Recognition of the DNA-binding protein HU by an antibody Fv

This site on HU, a DNA-binding protein from Lactobacillaceae, poses a problem of mixed chemistry. Lysine and arginine side chains lie near acidic, polar and hydrophobic ones, so a binder must cover nonpolar surface without burying charges that have no partner.

Target sequence: MKEKTTKKEIVKMVAKHAEVSQSTSQQVIDALFDCIGEELAAGRDVELRRFGTFVVHTNKTRVISDISGQPATVPEHRIAKYRCGTSMRAILNGTHEGITN

Starting Fv: VH: QVKLQQSGAEFVKAGASVKLSCKTSGYTFTERYMHWVKQSPGQGLEWIGEISPRDDDANYNQKFKGKATLTVDKSSSTAYMHLNSLTSEDSAVYYCTSTGNYTDSWGQGTTVTVSS VL: DIELTQSPLSLPVSLGDQASISCTSSQSQPFIFLGTLLHWYLQKPGQSPKLLIYTVSNRASGVPDRFSGSGSGTDFTLKISRVEAADLGIYFCSQEYGLLTTFGGGTKLEIK

Folding the sequences together gives this model.
């Protein structure tokens, strides 16, 4: 039925596994993502060992051909990506040994 | 010393409802989830569900949705399970168990016997 | 939903034997940091279940070192190096997944 897990559901799962209230779980989760966002906005990658890395990439200004073949300028902009680590890849493919590092 | 004291045996007719209790002492009631577990001969242990006393919020095994309702009373440090529309298949021993910090405590069990 | 299948259903032993009990999960769902939340319980005759092993291989407080748990993926094993009379009873595995818990069907450890 459901094809995705919501933030509300993540808050409940964290509260259960960390043995805290759902209110505390939400506060910690909100702070976590705000801190990740602050570092990414400053142009720094965020490495969470075994989970993966949030990576910032700067696409420099360039000129391309638009759909009509005319020059168009794409201004410099930044994007963020998540790159899963080997532990996460193993979990997704069912080969993780259940060992923590 | 952690203690979970369950209510006494229940002898009820099919179609009735029952409310089981689990009174706790020896720890802070809101620190641990309270689980309820059914034990029938030949079926072993079945997890019914859990309730967070911190959040008064419950999660259920799909098999027991509509059959069981979990609640807590924080003022008395007591967890409750309400079972409705009883049938002979509901005859079992029911346990409460409090888990957290890699420990567990189990009540002594409550036997429910449903007669037709 | 996760289903746990235990084998054997009954395991007759002599005192002093090594015993091995299997638990197979229908899904491999290990956490990166918490590990696989697969636990073992012992229910002695006339008693409530008690936690024996948590998170695959960690002995609960007061559990003798002759008990060991291992496994990975979907296959998990509880071993008893030297069975004592106090070890007799029914062994259950359980697994936590998301907001759910499930139990295996049980393995009765009994004297030949």
């Amino acid at each position: 039925m459901k094809e995705k897990t919501t933030k509300k559901e993540i808050v409940k799962m964290v509260a259960k596994h960390a043995e805290v209230s759902q209110s505390t779980s939400q506060q910690v989760i909100d702070a976590l993502f705000d801190c990740i966002g602050e570092e990414l906005a400053a142009g720094r990658d965020v490495e969470l060992r075994r989970f993966g890395t949030f990576v910032v990439h700067t696409n420099k200004t360039r000129v391309i051909s638009d759909i009509s073949g005319q020059p168009a300028t794409v201004p410099e902009h930044r994007i963020a990506k998540y790159r899963c680590g080997t532990s996460m890849r193993a979990i997704l493919n069912g080969t993780h040994e259940g060992i923590t590092n | 010393q952690v203690k979970l004291q369950q209510s006494g045996a229940e002898f009820v007719k099919a179609g009735a409802s029952v409310k089981l209790s689990c009174k706790t002492s020896g720890y802070t009631f809101t620190e641990r989830y309270m689980h309820w577990v059914k034990q029938s001969p030949g079926q072993g242990l079945e997890w019914i569900g859990e309730i967070s006393p911190r959040d008064d919020d419950a999660n259920y095994n799909q098999k027991f949705k509509g059959k069981a309702t979990l609640t807590v009373d924080k003022s008395s440090s007591t967890a409750y399970m309400h079972l409705n529309s009883l049938t002979s298949e509901d005859s079992a021993v029911y346990y409460c168990t409090s888990t957290g910090n890699y420990t567990d405590s189990w009540g002594q069990g409550t036997t429910v016997t449903v007669s037709s | 939903d996760i289903e746990l299948t235990q084998s054997p259903l009954s395991l007759p032993v002599s005192l002093g034997d090594q015993a091995s009990i299997s638990c197979t999960s229908s899904q491999s769902q290990p956490f990166i940091f918490l590990g696989t939340l697969l636990h073992w319980y012992l229910q002695k005759p006339g008693q409530s279940p008690k936690l024996l092993i948590y998170t695959v291989s960690n002995r609960a407080s007061g559990v003798p070192d002759r008990f060991s748990g291992s496994g990975s993926g979907t296959d998990f094993t509880l071993k008893i190096s030297r069975v004592e009379a106090a070890d007799l009873g029914i062994y259950f595995c359980s697994q936590e997944y998301g907001l759910l818990t499930t139990f295996g069907g049980g393995t009765k450890l009994e004297i030949k």

Structures and binding outcomes here are model predictions, not experimental findings. Antibody residues carry the prefix H: or L: for the heavy or light chain and are numbered sequentially along each; target residues have no prefix.

In the starting model, H:Tyr33 and H:Glu50 meet Lys16, H:Asp57 pairs with Lys12, and H:Arg54 and H:Asp55 cover the stretch from Glu19 to Gln22. L:Ile32 lies against Arg50, Phe51, Met88 and Ile91, while L:Leu99 rests on Lys12, Met13 and Lys16. Each mutant is compared with the reference, the best design so far, initially this one.

Introduce H:Glu31Asp/H:Gly100Arg/L:Ile32Leu and the predicted result is a steep decline in binding. Of these positions, only L:32 has substantial target contacts, and leucine keeps its hydrophobic character while moving the branch point. The mutant cannot be placed reliably on the target, so contacts offer no explanation.

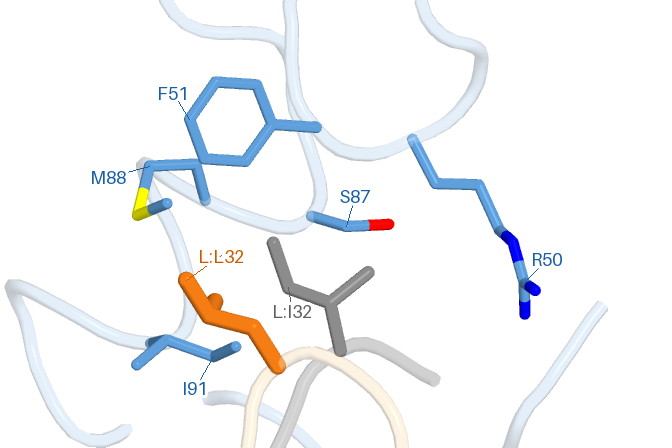
L:Ile32Leu is overlaid on the reference pose near Arg50, Phe51, Met88 and Ile91, with the old side chain gray, the new one orange and target residues blue. Throughout, dashed lines are the polar contacts of just the one model drawn; the description keeps to bonds found in a majority of the models.

Against the target, the L:Pro30Leu/L:Ile32Val/L:Gly35Asp/L:Thr36Phe form is predicted to perform far worse than the reference. Valine offers less surface to Met88 and Ile91, and replacing both a proline and a glycine may reshape CDR-L1. With no dependable model of the complex, both ideas remain conjecture.

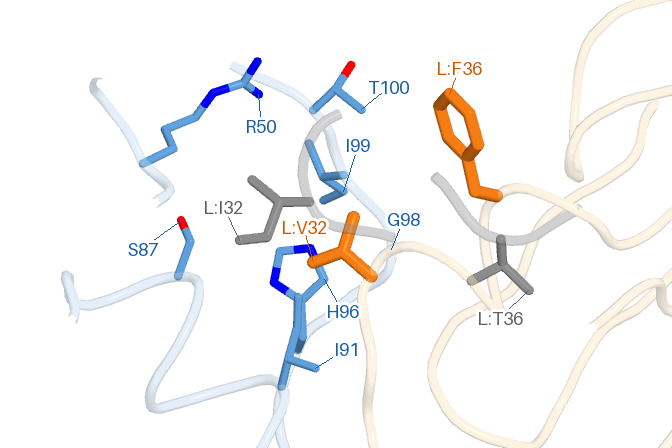
L:Ile32Val and L:Thr36Phe are overlaid on the reference pose near Arg50, Ile91 and Gly98.

H:Tyr33Ser/L:Phe33Ala/L:Leu99Ile/L:Leu100Ile appears, in the model, to impair binding severely. It removes the aromatic rings that cover Lys16 and the Arg50–Phe51 pair, and changes the branching of the leucine beside Met13. Lost packing is a plausible cause, although the mutant's orientation is unresolved.

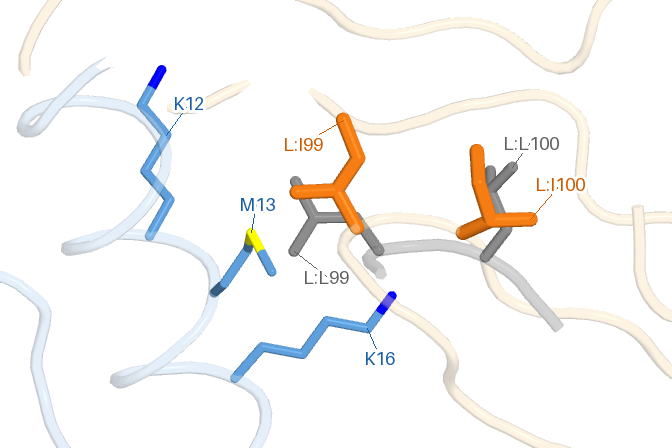
L:Leu99Ile and L:Leu100Ile are shown with Lys12, Met13 and Lys16.

Introduced into the reference, H:Gly100Arg/L:Pro30Glu/L:Leu100Ile produces a large computed loss in binding. The original residues only graze Glu19, Ile91 and Lys16, respectively. No trustworthy binding mode emerges, and such marginal contacts do not account for the loss.

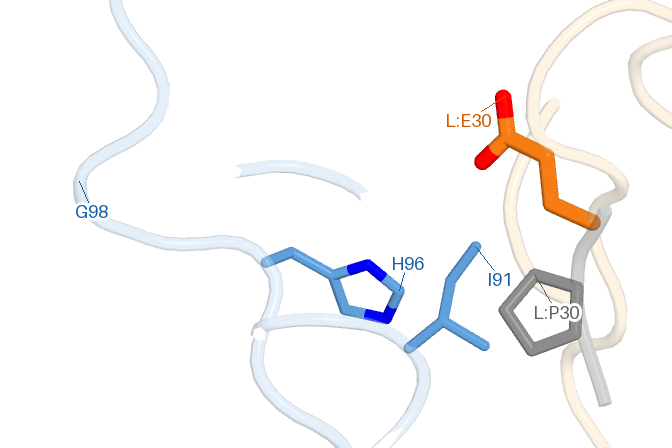
L:Pro30Glu is shown with Ile91, His96 and Gly98.

The H:Asn101Tyr/L:Ser28Pro/L:Leu34Gln mutation greatly compromises predicted affinity. In the reference, H:Asn101 hydrogen-bonds to Glu19 through its backbone, and L:Leu34 lies against His17. A bulky ring could disturb the first contact and a polar amide could weaken the second, but the new geometry is uncertain.

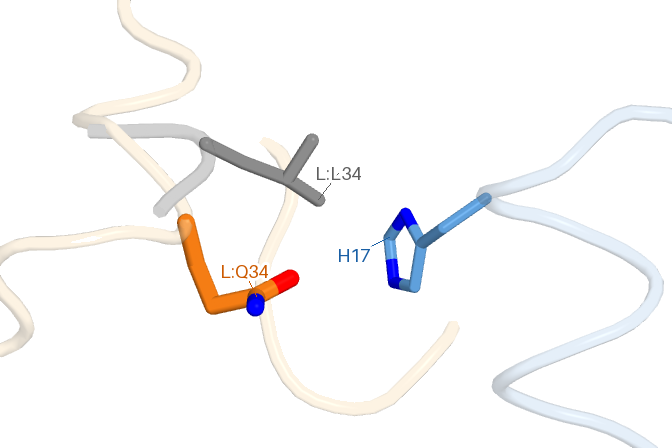
L:Leu34Gln is overlaid on the reference pose beside His17.

Applied to this binder, L:Phe31Ser/L:Ile32Lys/L:Phe33Val/L:Thr101Arg is predicted to be highly detrimental. CDR-L1 gives up the rings that meet His17, Arg50 and Phe51, and a positive charge takes the place of isoleucine in a hydrophobic patch bordered by arginine. Either could be costly, and the model finds no convincing fit.

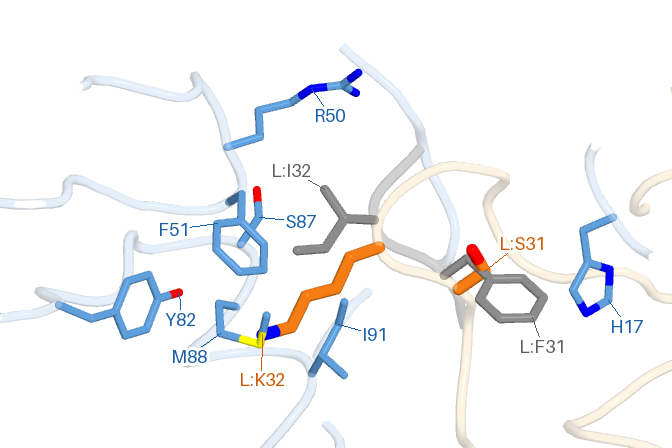
L:Ile32Lys and L:Phe31Ser are overlaid on the reference pose near His17, Arg50, Phe51 and Met88.

Introduce H:Tyr33Lys/H:Asp55Gly/L:Phe33Tyr/L:Gly98Val and predicted binding falls sharply. Lysine puts a like charge where tyrosine covers Lys16, glycine removes the side chain that engages Ser21 and Gln22, and valine may strain the backbone that bonds to His17. Without a settled complex, these effects cannot be separated from that of the added hydroxyl at L:33.

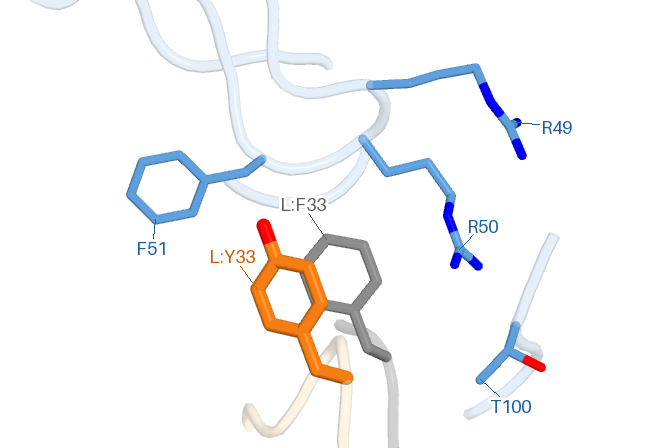
L:Phe33Tyr is overlaid on the reference pose near Arg49, Arg50 and Phe51.

The H:Asp55Pro/H:Asp57Leu/L:Gly35Asp form is expected to perform worse than the reference. Both heavy-chain aspartates hydrogen-bond to Gln22, and H:Asp57 also forms a salt bridge with Lys12. Proline and leucine side chains can do neither, which suggests a cause, though the mutant's placement is doubtful.

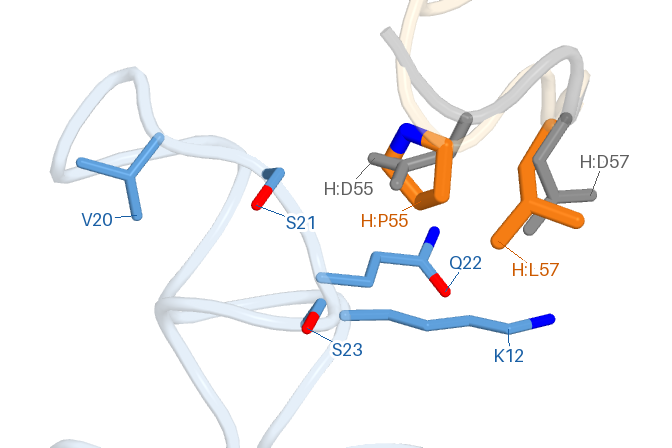
H:Asp55Pro and H:Asp57Leu are overlaid on the reference pose near Lys12, Ser21 and Gln22.

H:Tyr33Glu/H:Glu50Tyr/L:Thr36Ile/L:Leu37Pro appears to impair modelled binding greatly. The ring and carboxylate around Lys16 trade places, which need not preserve the geometry of either contact. Proline may also distort the light chain near His17, and no reliable structure distinguishes these possibilities.

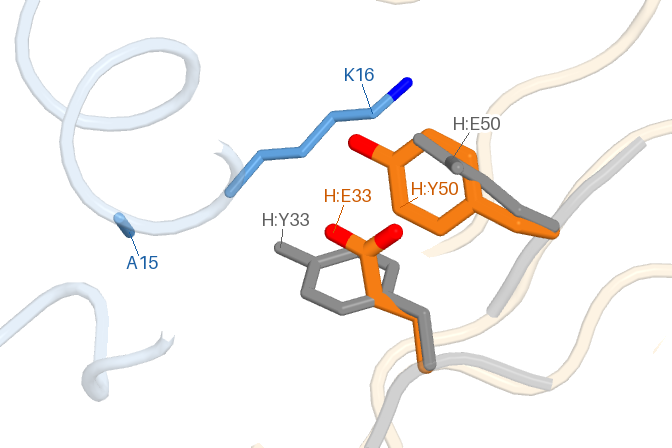
H:Tyr33Glu and H:Glu50Tyr are overlaid on the reference pose beside Ala15 and Lys16.

Introduced into the reference, L:Pro30Glu/L:Ile32Leu/L:Gly35Lys produces a predicted gain in binding. L:Leu32 retains the contacts with Arg50, Phe51, Met88 and Ile91, reaches Ser87 and adds a backbone hydrogen bond to Arg50. L:Glu30 only brushes Ile91, and L:Lys35 has no lasting contact. Elsewhere L:Glu96 gains a salt bridge to Lys16, while packing is lost between H:Arg54 and Glu19, L:Phe31 and His17, and L:Phe33 and Phe51.

The loop may be better seated, but leucine alone cannot take the credit: both it and L:Glu30 occur in earlier mutants that fare poorly. All three replacements are carried into the new reference.

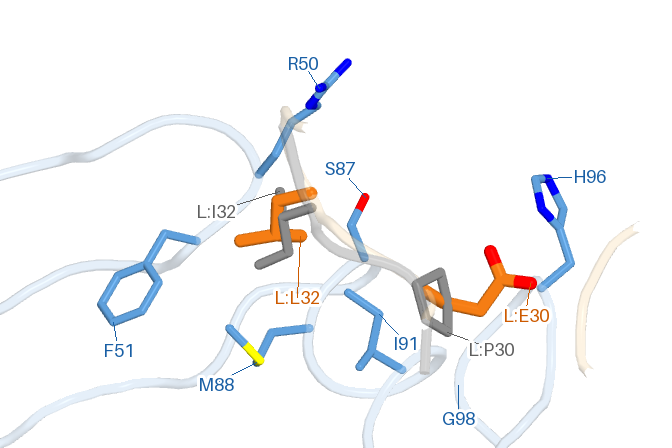
L:Ile32Leu and L:Pro30Glu are shown with Arg50, Phe51, Ser87, Met88 and Ile91.

The H:Glu31Asp/H:Gly100Arg/H:Asp104Tyr/L:Gln29Leu mutation boosts predicted affinity. H:Arg100 is complementary in charge to Glu19 but, like the glycine, scarcely reaches it, and the other three positions make no persistent contact. The L:Glu96 salt bridge and the packing of H:Arg54 on Val20 disappear, so contacts do not explain the gain.

This mutant becomes the reference, with all four replacements kept. It contains every replacement of the first mutant, showing how much their predicted effect depends on the surrounding sequence.

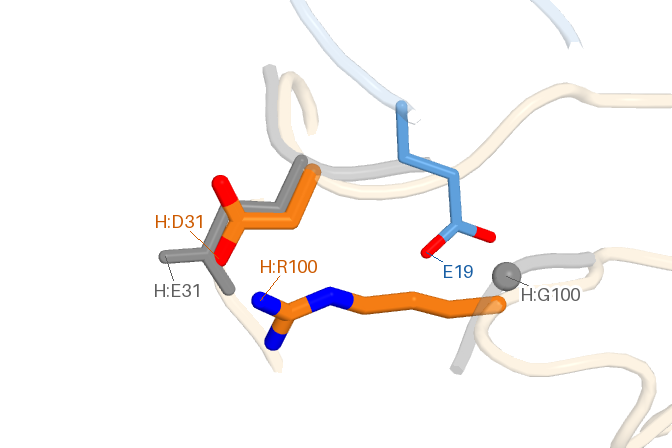
H:Gly100Arg and H:Glu31Asp are shown with Glu19.

Applied to this reference, H:Asp55Asn/H:Arg100Met/L:Phe31Tyr/L:Gly98Leu is predicted to be detrimental. Asparagine loses the aspartate's packing on Ser21 and Gln22 and its hydrogen bond to the Gln22 backbone. H:Asp57 also releases Gln22, and H:Arg54 and H:Glu50 lose packing. The other replaced positions remain peripheral, and new light-chain contacts with His17, Phe51 and His96 apparently fail to offset a loosened CDR-H2.

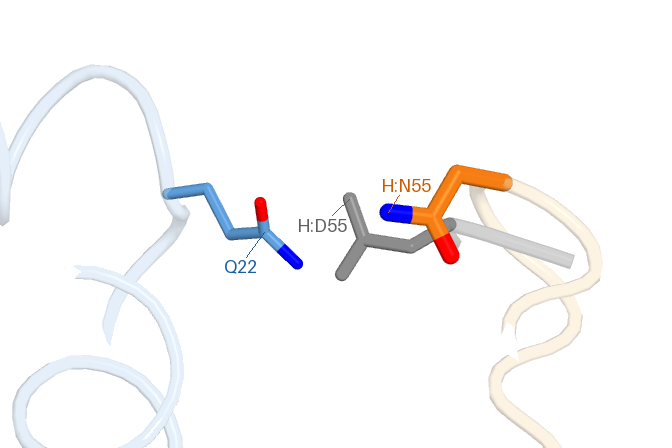
H:Asp55Asn is shown beside Gln22, with the reference overlaid on the mutant's pose.

Introduce H:Tyr104Ser/L:Glu30Pro/L:Leu32Ile and the prediction is a large decline in binding, with no well-defined complex. Two CDR-L1 positions revert to their starting residues, perhaps forfeiting the fit against Ser87 and the backbone bond to Arg50. H:Tyr104 has no stable contact, but an indirect effect of its replacement cannot be excluded.

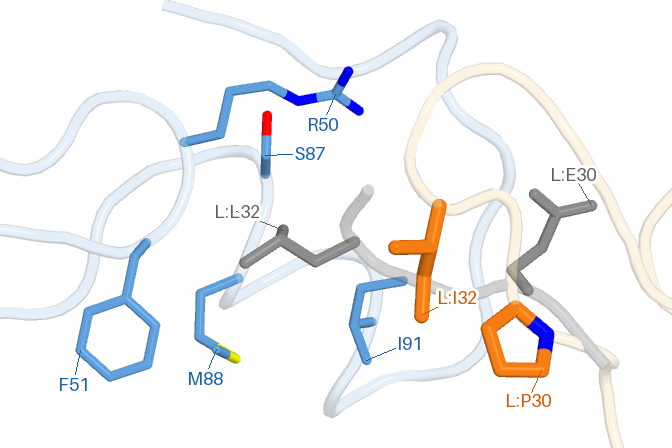
L:Leu32Ile and L:Glu30Pro are overlaid on the reference pose near Arg50, Ser87, Met88 and Ile91.

The H:Tyr33Leu/H:Glu50His/H:Asp55Asn/L:Leu32Arg form performs far worse than the reference in the calculation. Lys16 loses its aromatic cover and its carboxylate partner, the acid beside Gln22 is neutralized, and arginine is introduced at the hydrophobic patch beside Arg50. Each is a possible liability, but the arrangement of the complex is indeterminate.

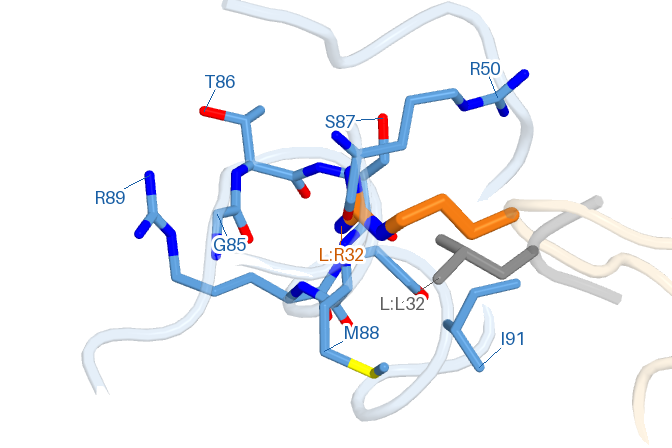
L:Leu32Arg is overlaid on the reference pose near Arg50, Ser87, Met88 and Ile91.

H:Tyr33Gln/H:Arg54Gly/L:Phe31Ile/L:Gly98Ala appears to impair predicted binding. Glutamine makes only glancing contact with Lys16, glycine leaves Ser21 altogether, and H:Asp55 also slips off Ser21. The two light-chain positions stay marginal. H:Arg100 now lies against Glu19 and L:Phe33 regains Phe51, seemingly too little compensation for the lost heavy-chain packing.

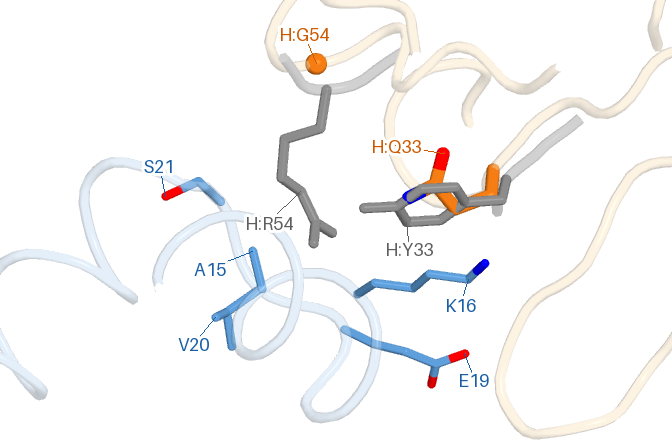
H:Arg54Gly and H:Tyr33Gln are shown with Lys16, Glu19, Val20 and Ser21.

Introduced into the reference, L:Leu32Glu/L:Phe33Arg/L:Gly98Met/L:Leu100Gln produces a heavy loss in computed binding. Glutamate might pair with Arg50, but burying it against Phe51, Met88 and Ile91 would be costly. Arginine at L:33 would meanwhile face a like charge on Arg50. These remain inferences, since no credible docking is obtained.

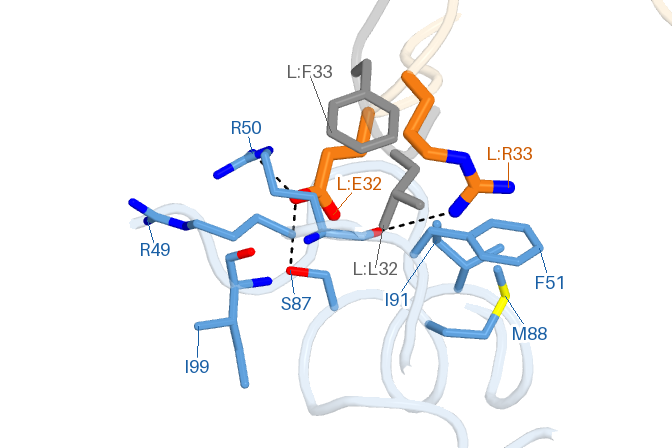
L:Leu32Glu and L:Phe33Arg are shown with Arg50, Phe51, Met88 and Ile91.

The H:Asn101Lys/L:Leu32Ser/L:Leu100Ile mutation severely compromises modelled affinity. Serine merely skims Ile91 and Ile99, losing leucine's packing and its bond to Arg50. H:Lys101 rests against Glu19 without the former backbone hydrogen bond, and L:100 stays out of contact. Although L:Glu30 gains His96 and the L:Glu96–Lys16 salt bridge returns, the vacated hydrophobic patch probably counts for more.

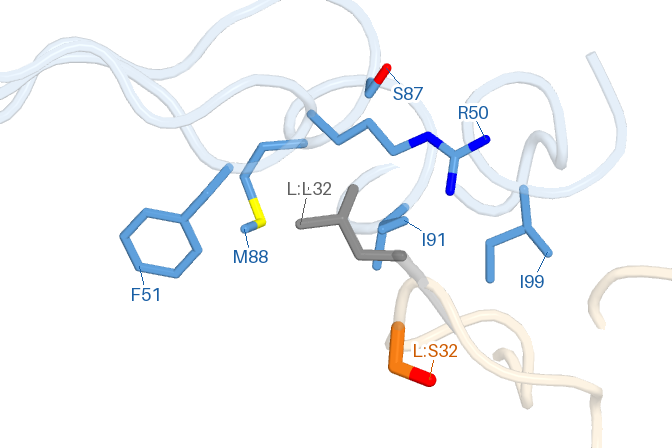
L:Leu32Ser is shown with Arg50, Phe51, Met88, Ile91 and Ile99.

Applied to the reference, H:Arg54Thr/H:Arg100Tyr/L:Glu30Pro/L:Phe33Trp is predicted to be strongly detrimental. Threonine keeps little of the contact with Ser21, but tyrosine packs against Glu19, proline meets Ile91 and tryptophan still covers Arg50. The binder shifts, bringing L:Lys35 onto Ile99 and Asn101, with a hydrogen bond to the latter's backbone. The added contacts do not explain the loss, which may reflect a poorer overall orientation.

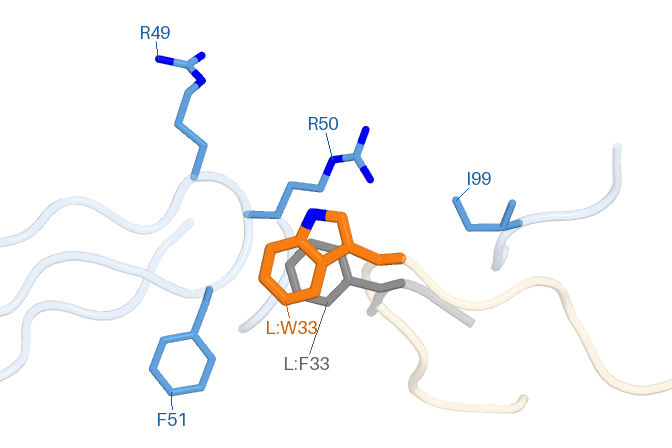
L:Phe33Trp is shown with Arg49, Arg50, Phe51 and Ile99.

The best design overall carries H:Glu31Asp/H:Gly100Arg/H:Asp104Tyr and L:Gln29Leu/L:Pro30Glu/L:Ile32Leu/L:Gly35Lys. It is predicted to bind far better than the starting Fv, with moderate confidence in its interface.

Final Fv: VH: QVKLQQSGAEFVKAGASVKLSCKTSGYTFTDRYMHWVKQSPGQGLEWIGEISPRDDDANYNQKFKGKATLTVDKSSSTAYMHLNSLTSEDSAVYYCTSTRNYTYSWGQGTTVTVSS VL: DIELTQSPLSLPVSLGDQASISCTSSQSLEFLFLKTLLHWYLQKPGQSPKLLIYTVSNRASGVPDRFSGSGSGTDFTLKISRVEAADLGIYFCSQEYGLLTTFGGGTKLEIK

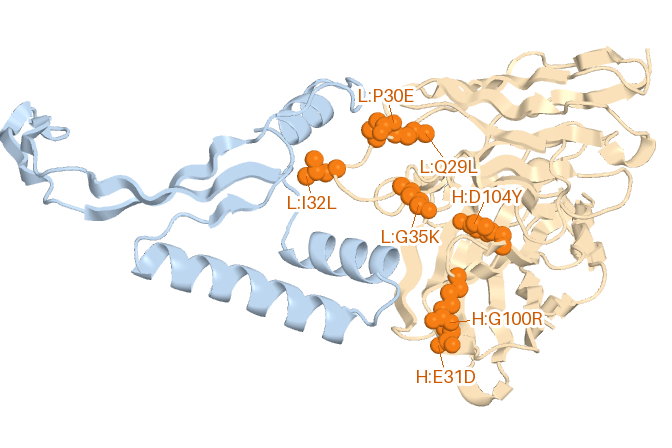
The whole final complex has the target in pale blue, the binder in pale orange and the side chains that differ from the start as orange spheres.

The predictions favor a binder that serves both the hydrophobic and the polar parts of this site. The patch of Phe51, Met88 and Ile91 takes an aliphatic side chain at L:32, leucine in the best design, with its backbone bonded to Arg50 and L:Phe33 covering that arginine. L:Leu34 supplies nonpolar packing against His17, as L:Leu99 does against Lys12 and Met13. Lys16 is matched by a ring at H:33 and a carboxylate at H:50. Aspartates at H:55 and H:57 hold Gln22, the latter also pairing with Lys12, while H:Arg54 covers Ser21 and the backbone of H:Asn101 bonds to Glu19.

The predictions disfavor combinations that put small or charged residues at L:32, remove the ring beside Lys16, or neutralize the CDR-H2 acids. Because every mutant carries several replacements, these preferences are inferred, and peripheral changes are best judged together with the sequence around them.